Engineer: The target is a Tol-pal system-associated acyl-CoA thioesterase from Oceanospirillaceae: MFAWQQRVYIEDTDMGGIVYYANYLKFMERARTEWLRQLGFSQQVLSEQDCLFVVQSLQLDYQRSARLDDELRITVQVQKLGRASMTIEQQVFNGEQLLCQGTVRVACIQSNGKPRSMPSDIQQALQAECSADSTSKETL

The starting design is a 65-residue minibinder: GSRSFTVSISLEFVVEMFKRAKKAKGKGPEERKEFYKEMAEYAAKHGINVEVVLVLAALLRRFLS

Predicted structure:
Amino acid sequence: MFAWQQRVYIEDTDMGGIVYYANYLKFMERARTEWLRQLGFSQQVLSEQDCLFVVQSLQLDYQRSARLDDELRITVQVQKLGRASMTIEQQVFNGEQLLCQGTVRVACIQSNGKPRSMPSDIQQALQAECSADSTSKETL
Amino acid sequence: GSRSFTVSISLEFVVEMFKRAKKAKGKGPEERKEFYKEMAEYAAKHGINVEVVLVLAALLRRFLS
Repeated sequence: MFAWQQRVYIEDTDMGGIVYYANYLKFMERARTEWLRQLGFSQQVLSEQDCLFVVQSLQLDYQRSARLDDELRITVQVQKLGRASMTIEQQVFNGEQLLCQGTVRVACIQSNGKPRSMPSDIQQALQAECSADSTSKETL
Repeated sequence: GSRSFTVSISLEFVVEMFKRAKKAKGKGPEERKEFYKEMAEYAAKHGINVEVVLVLAALLRRFLS
């Protein structure tokens, strides 16, 4: 299961050094970006194929706040893969402590704003990732 | 304590957000401020968490740059 690691910087916090709850969305987006990159789909590659993944829906459950200088681990696991969208489960950890978890649905959009199905090479790579993750569910 | 919420937006709303972000692309601070004001008003009108929508709008605008 993919995980992205990042530090909480001052720009991510309020005056009390606490991560504002909506900023978890930014951390989760960065993790998805790096997950796609390691699969071969950098932002440049996606742009060349006129495919942008945008958030269509989300459900978030906040357990605890992150603080300035915390080192977070953000997981990415595809729960469901469709032709034009996917549902992704993500968790944010500080060490062993779960801070936030959520389910994010992303949809594929062209640069002109029109929805589209995923290009076939992207679909195939994501399908292969889903199959590998399914066989590894016990370790999650 | 723990807080839980759900935000669902239609594909039509996503397309509208995309269109407005593209209109603001490469413009100055005033056009950027107007984009976020419009998105906040739209979110409020539809009963969607304004702060979540503003973060999503910011992420989308940056990708269109």

Where do they meet?

Analyst: The binder's strand pairs with a target strand through backbone hydrogen bonds to Q56, L58 and L60. Its first helix sets F18 against target L52, I109 and the loop around S111. Its third helix lies along the target helix carrying Y21, L25 and E29. All structures and effects discussed here are model predictions, untested by experiment.

Engineer: Round 1 makes S2A and R3S in the binder's opening loop and S8R in its strand. What happens?

Analyst: Predicted binding is about the same, so the start remains the running best. Binder A2 rests against target Q63 as serine does, and S3 keeps the backbone hydrogen bond to target Y62. The longer R8 reaches target S57, while binder F18 loses touch with target N112.

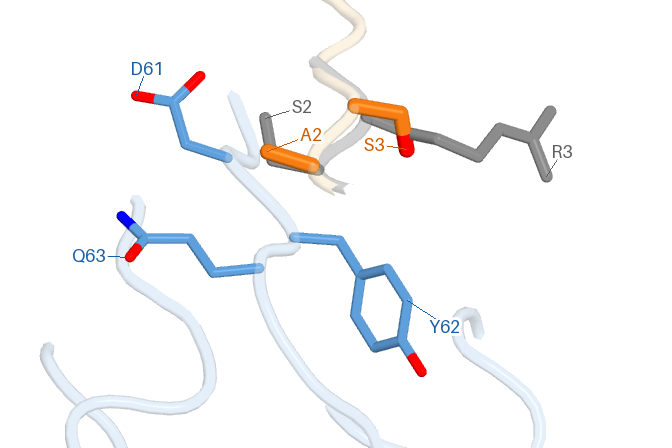
Binder R3S and S2A beside target D61, Y62 and Q63, with old side chains gray, new ones orange and target residues blue. These views use one predicted model apiece and draw its polar contacts as dashes; the text follows the consensus of the predictions, so the two can differ.

Engineer: And R3S alone, in round 2?

Analyst: It makes no appreciable difference by the score and is not kept. The bond to target Y62 runs from backbone to backbone, which probably explains why serine can stand in for arginine.

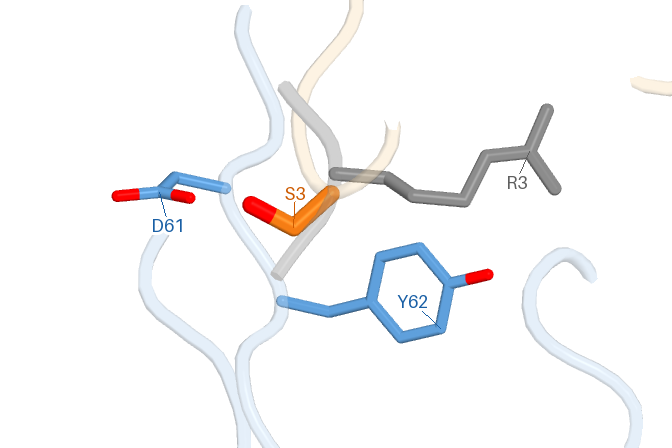
Binder R3S near target D61 and Y62.

Engineer: Round 3 combines R3P with V14L and F18A in the first helix. How does that fare?

Analyst: It is predicted to diminish binding. In the running best, binder V14 touches target V54, and F18 spreads across target L52, I109 and the adjoining loop. The variant cannot be placed reliably, so its contacts are unknown. Alanine would remove a broad hydrophobic surface and proline a backbone hydrogen bond donor, but no single substitution can be blamed.

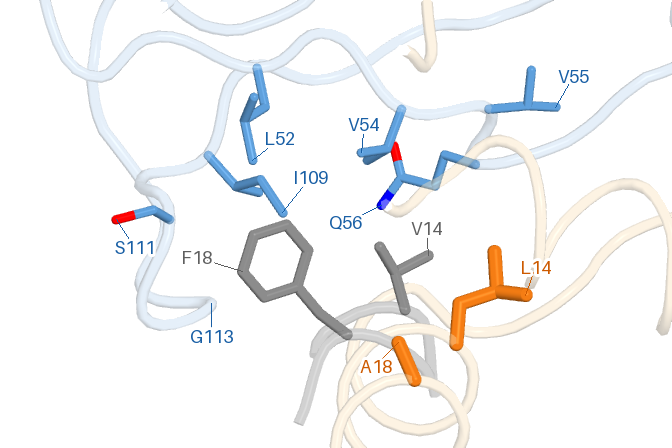
Binder F18A and V14L with target L52, V54, Q56 and I109.

Engineer: What about round 4, with L11H in the first helix and E51K and L56R in the third?

Analyst: Predicted binding is far weaker, with no dependable bound structure. Originally, binder L11 leans on target P115, E51 hydrogen bonds to target Y20 and Y21, and L56 nestles against target V55 and L58. Replacing both leucines with polar groups while reversing a charge could disturb all three patches.

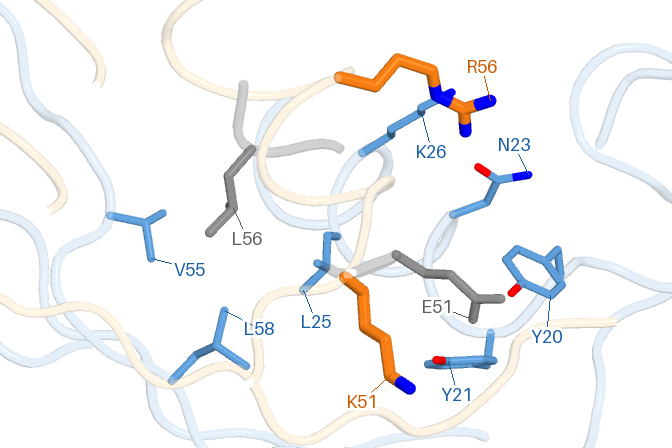
Binder E51K and L56R, laid onto the earlier design's pose, near target Y20, Y21, V55 and L58.

Engineer: Round 5 pairs R3K with L56D. What is the result?

Analyst: The pair is expected to hurt badly, and the binder's position becomes uncertain. Since position 3 tolerates serine, lysine seems the lesser suspect. Aspartate would bring a charge against the nonpolar target V55 and L58, where shedding its water is likely to be costly.

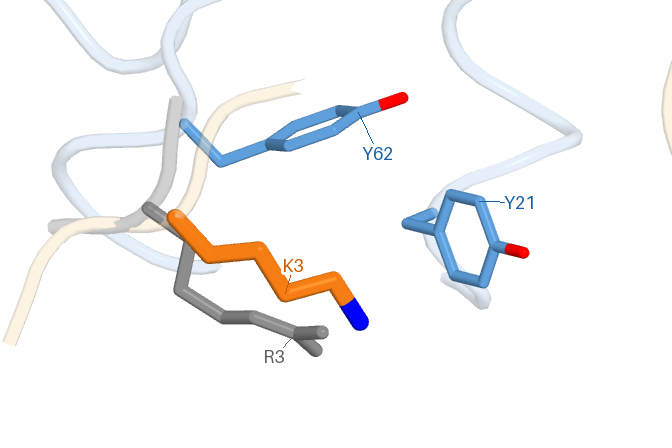
Binder R3K beside target Y21 and Y62.

Engineer: Round 6 has G1Q at the binder's tip, plus F18T. How do they compare?

Analyst: That design is inferior by the score, and its placement is unresolved. Binder G1 has no consistent target contact to lose, so suspicion falls on F18T. A small threonine probably cannot span target L52, I109 and the loop as the aromatic ring does.

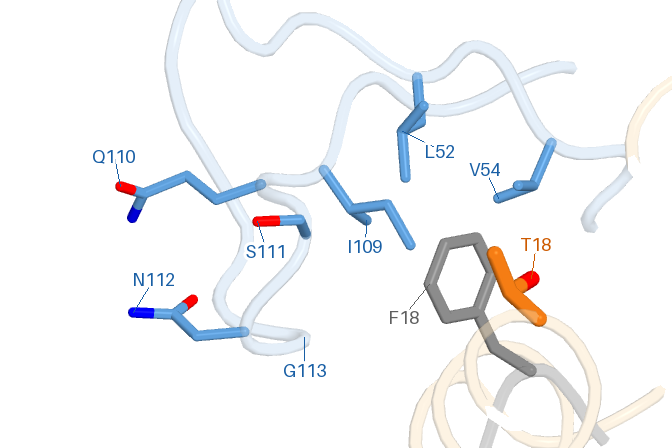
Binder F18T with target L52, I109, S111 and G113.

Engineer: What do L11V, F18S and L59R do in round 7?

Analyst: They are expected to reduce affinity sharply, leaving no trustworthy pose. Binder L11 shortens beside target P115, the F18 ring disappears, and L59, which lies against target E29 from the third helix, becomes charged. Arginine might seem a natural partner for that glutamate, but any benefit is invisible in this combination.

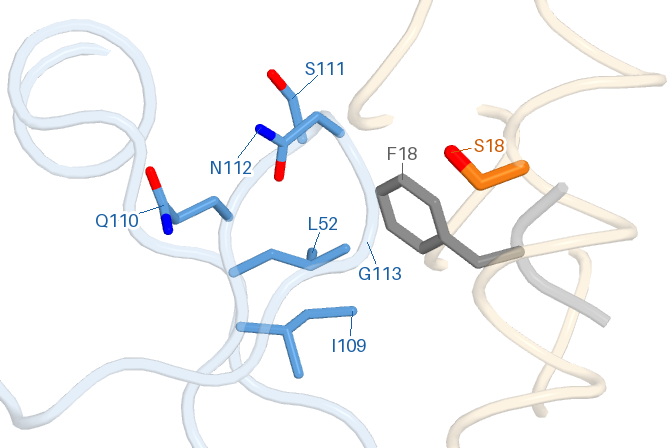
Binder F18S with target L52, I109 and the loop from Q110 to G113.

Engineer: Round 8 puts S2V and R3I in the opening loop. What follows?

Analyst: Predicted binding is much weaker, and the start is still the running best. The original residues touch target Q63 and bond to the backbone of target Y62, while the variant has no reliable placement. Two adjacent beta-branched residues may change the loop's preferred shape, but the contacts do not explain so large a loss.

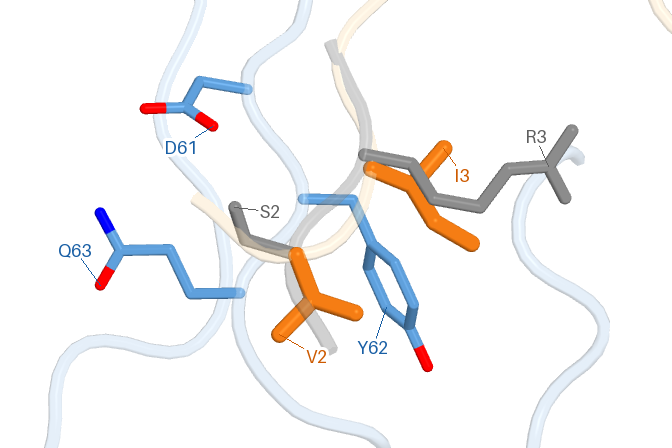
Binder R3I and S2V near target D61, Y62 and Q63.

Engineer: How does the strand substitution S8E do in round 9?

Analyst: Expected affinity is essentially unchanged, so it is not adopted. Like serine, the glutamate only grazes target Q56 and S57. Elsewhere, binder V14 gains contact with target Q56 and binder L59 with target K26, while F18 loses target N112, to no evident net effect.

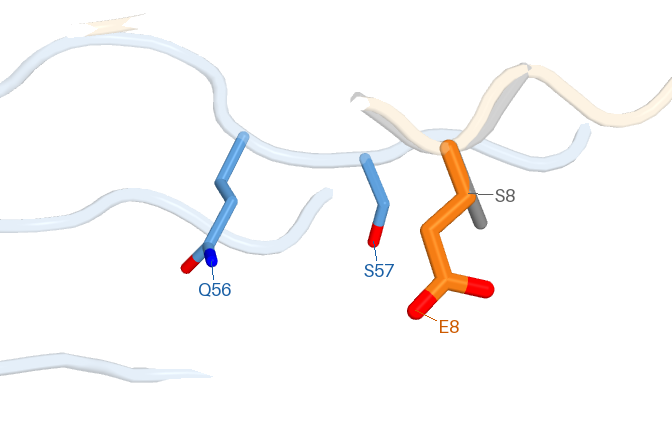
Binder S8E beside target Q56 and S57.

Engineer: Round 10 brings F5V in the strand, V14L in the first helix and F63K in the third. What is the verdict?

Analyst: The set is predicted to boost binding and becomes the running best. Binder F63 lies against target E29 and L52, whereas K63 forms a salt bridge with E29 and a hydrogen bond to the backbone of target F53. An amine plausibly suits those partners better than a ring does.

Binder L14 keeps target V54 and also reaches Q56. The smaller V5 gives up packing against target L60 and Y62 but retains Y21 and the backbone bond to L60. Binder V15 also loses target P115. The salt bridge is an appealing explanation, though the three substitutions share the credit.

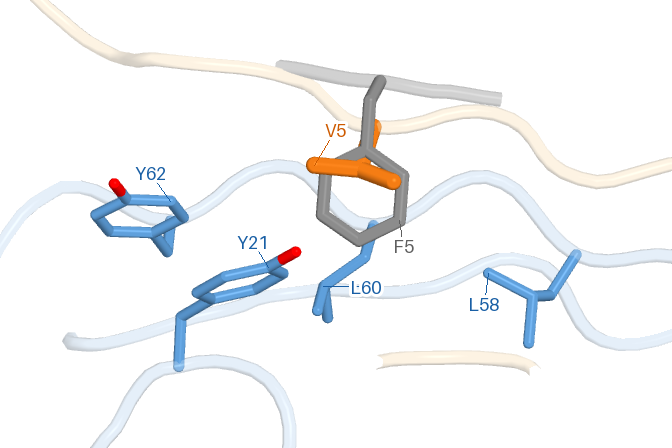
Binder F5V among target Y21, L58, L60 and Y62.

Engineer: On that background, round 11 tries R3N, L14S and F18P. What comes of it?

Analyst: It is far inferior by the score, with no credible pose. Serine would shrink the surface that binder L14 offers target V54 and Q56. Proline removes the F18 ring and may also kink the first helix, so both packing and fold could suffer.

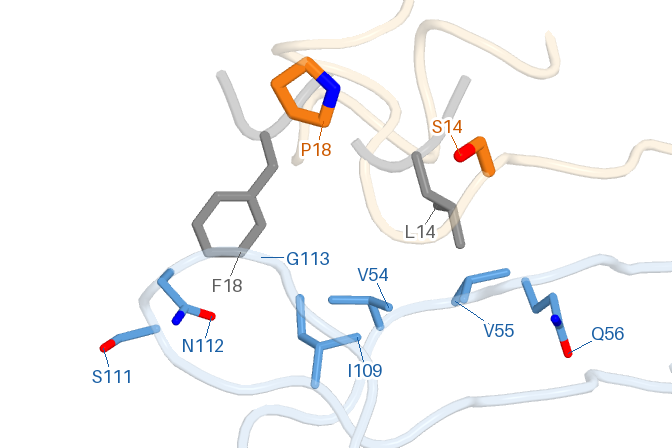
Binder F18P and L14S near target V54, Q56, I109 and S111.

Engineer: Round 12 combines S2P with L60F in the binder's third helix. Where does it land?

Analyst: The pair is predicted to diminish binding greatly. Binder P2 only brushes target Y62 and Q63. Binder F60 keeps the leucine's contact with target V54 and adds I109, but binder F18 loses target L52 and I109, and binder K22 loses a hydrogen bond to the backbone of target S111. The new ring may be crowding F18 out of its place.

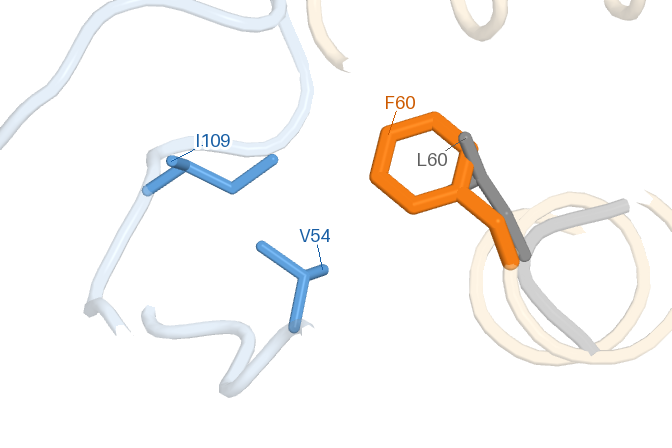
Binder L60F against target V54 and I109.

Engineer: Round 13 makes three substitutions that preserve charge: R3K, E51D and K63R. Do they matter?

Analyst: Predicted binding holds about level, and the running best stands. Binder K3 keeps the backbone bond to target Y62, and D51 stays against target Y20, adding a hydrogen bond. R63 preserves the salt bridge with target E29 but hydrogen bonds to target Q43 instead of F53. The similar side chains appear to do similar jobs.

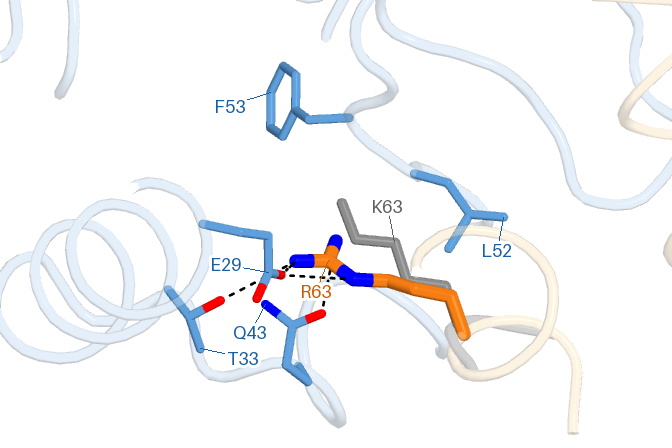
Binder K63R with target E29, Q43 and F53.

Engineer: What does S2P do by itself in round 14?

Analyst: It is expected to help, and it joins the running best. Where serine touches target Q63, proline now rests on target Y21, and binder L56 gains contact with target L25. Proline rings often pack well against aromatic ones, and a stiffer loop may contribute. Because round 12 differs from this design only by L60F, that phenylalanine accounts for the predicted loss there.

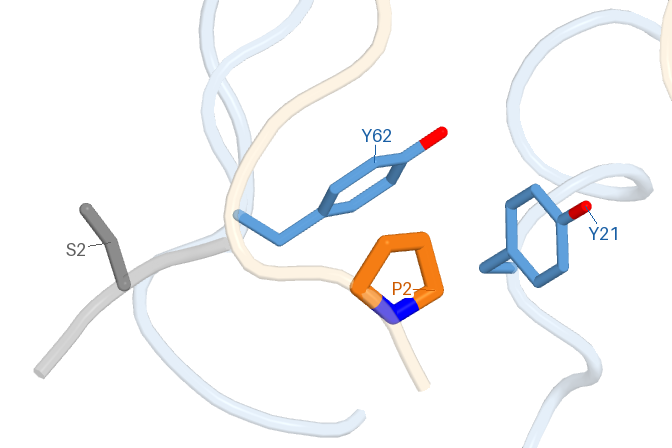
Binder S2P near target Y21 and Y62, with the old binder laid onto the new pose.

Engineer: Round 15 tries P2M, I9H in the strand, and L14M. How does it turn out?

Analyst: These are expected to reduce affinity substantially, so none is kept. Binder M2 loses the proline's contact with target Y21 and only skims D61 through Q63. H9 still bonds to the backbone of target Q56, but without the isoleucine's backbone pairing. M14 touches target V54 as well as Q56, while binder S4 loses target D61. A loosening at both ends of the strand is one possible reading.

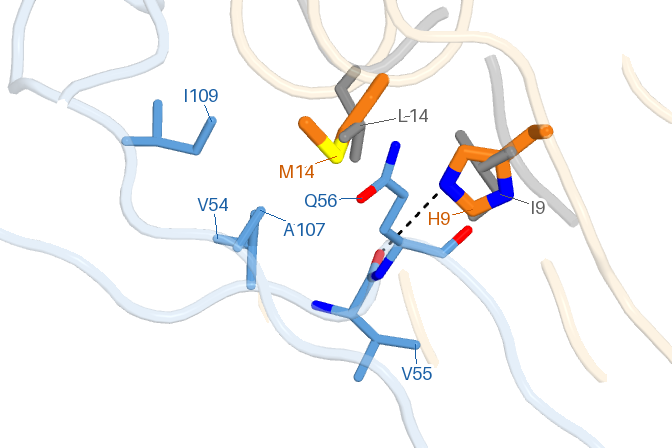
Binder L14M and I9H near target V54, V55, Q56 and I109.

Engineer: Round 16 pairs S8E with V15E in the first helix. What is the prediction?

Analyst: Together they are expected to enhance affinity, and both enter the running best. Unlike serine, binder E8 settles against target S57 and forms a salt bridge with target R105. Position 15 hardly meets target G113 before or after, and binder L64 gains target S111. The bridge may contribute, but S8E alone is neutral and lacks it in round 9, so V15E or the intervening substitutions may matter too.

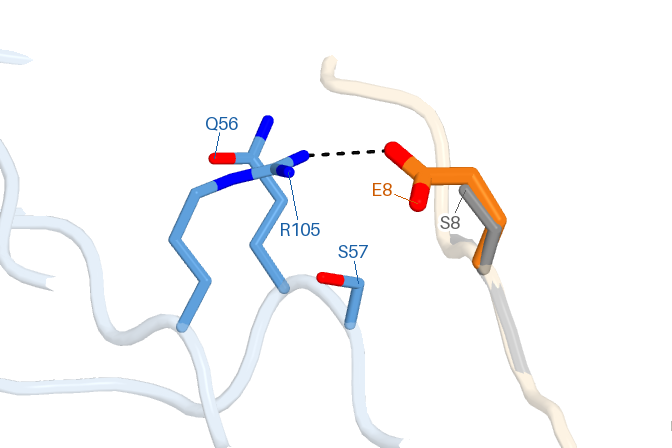
Binder S8E with target Q56, S57 and R105.

Engineer: Which design comes out best overall?

Analyst: The one from round 16, carrying S2P, F5V, S8E, V14L, V15E and F63K. Its interface is confidently modelled, and its predicted binding is far stronger than the start's. Its sequence is: GPRSVTVEISLEFLEEMFKRAKKAKGKGPEERKEFYKEMAEYAAKHGINVEVVLVLAALLRRKLS

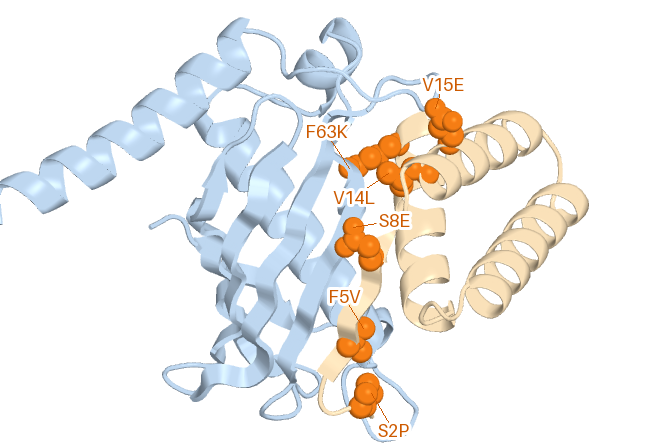
The final complex, with the target pale blue, the binder pale orange and side chains that differ from the start as orange spheres.

Engineer: So what does this target want from a binder?

Analyst: The predictions favor backbone pairing from binder positions 3, 5, 7 and 9 to target Y62, L60, L58 and Q56, with proline at 2 against target Y21. They also favor keeping hydrophobic anchors: F18 on target L52 and I109, and L56 on target L25 and V55. Every variant replacing either fares worse, though always alongside other substitutions.

Around that core, the favored designs have a positive side chain at binder 63 for target E29, an acidic one at 51 beside target Y20 and, less certainly, glutamate at 8 for target R105. The predictions argue against phenylalanine at binder 60 and, more tentatively, against shrinking F18, putting a charge at 56, or combining valine at 2 with isoleucine at 3.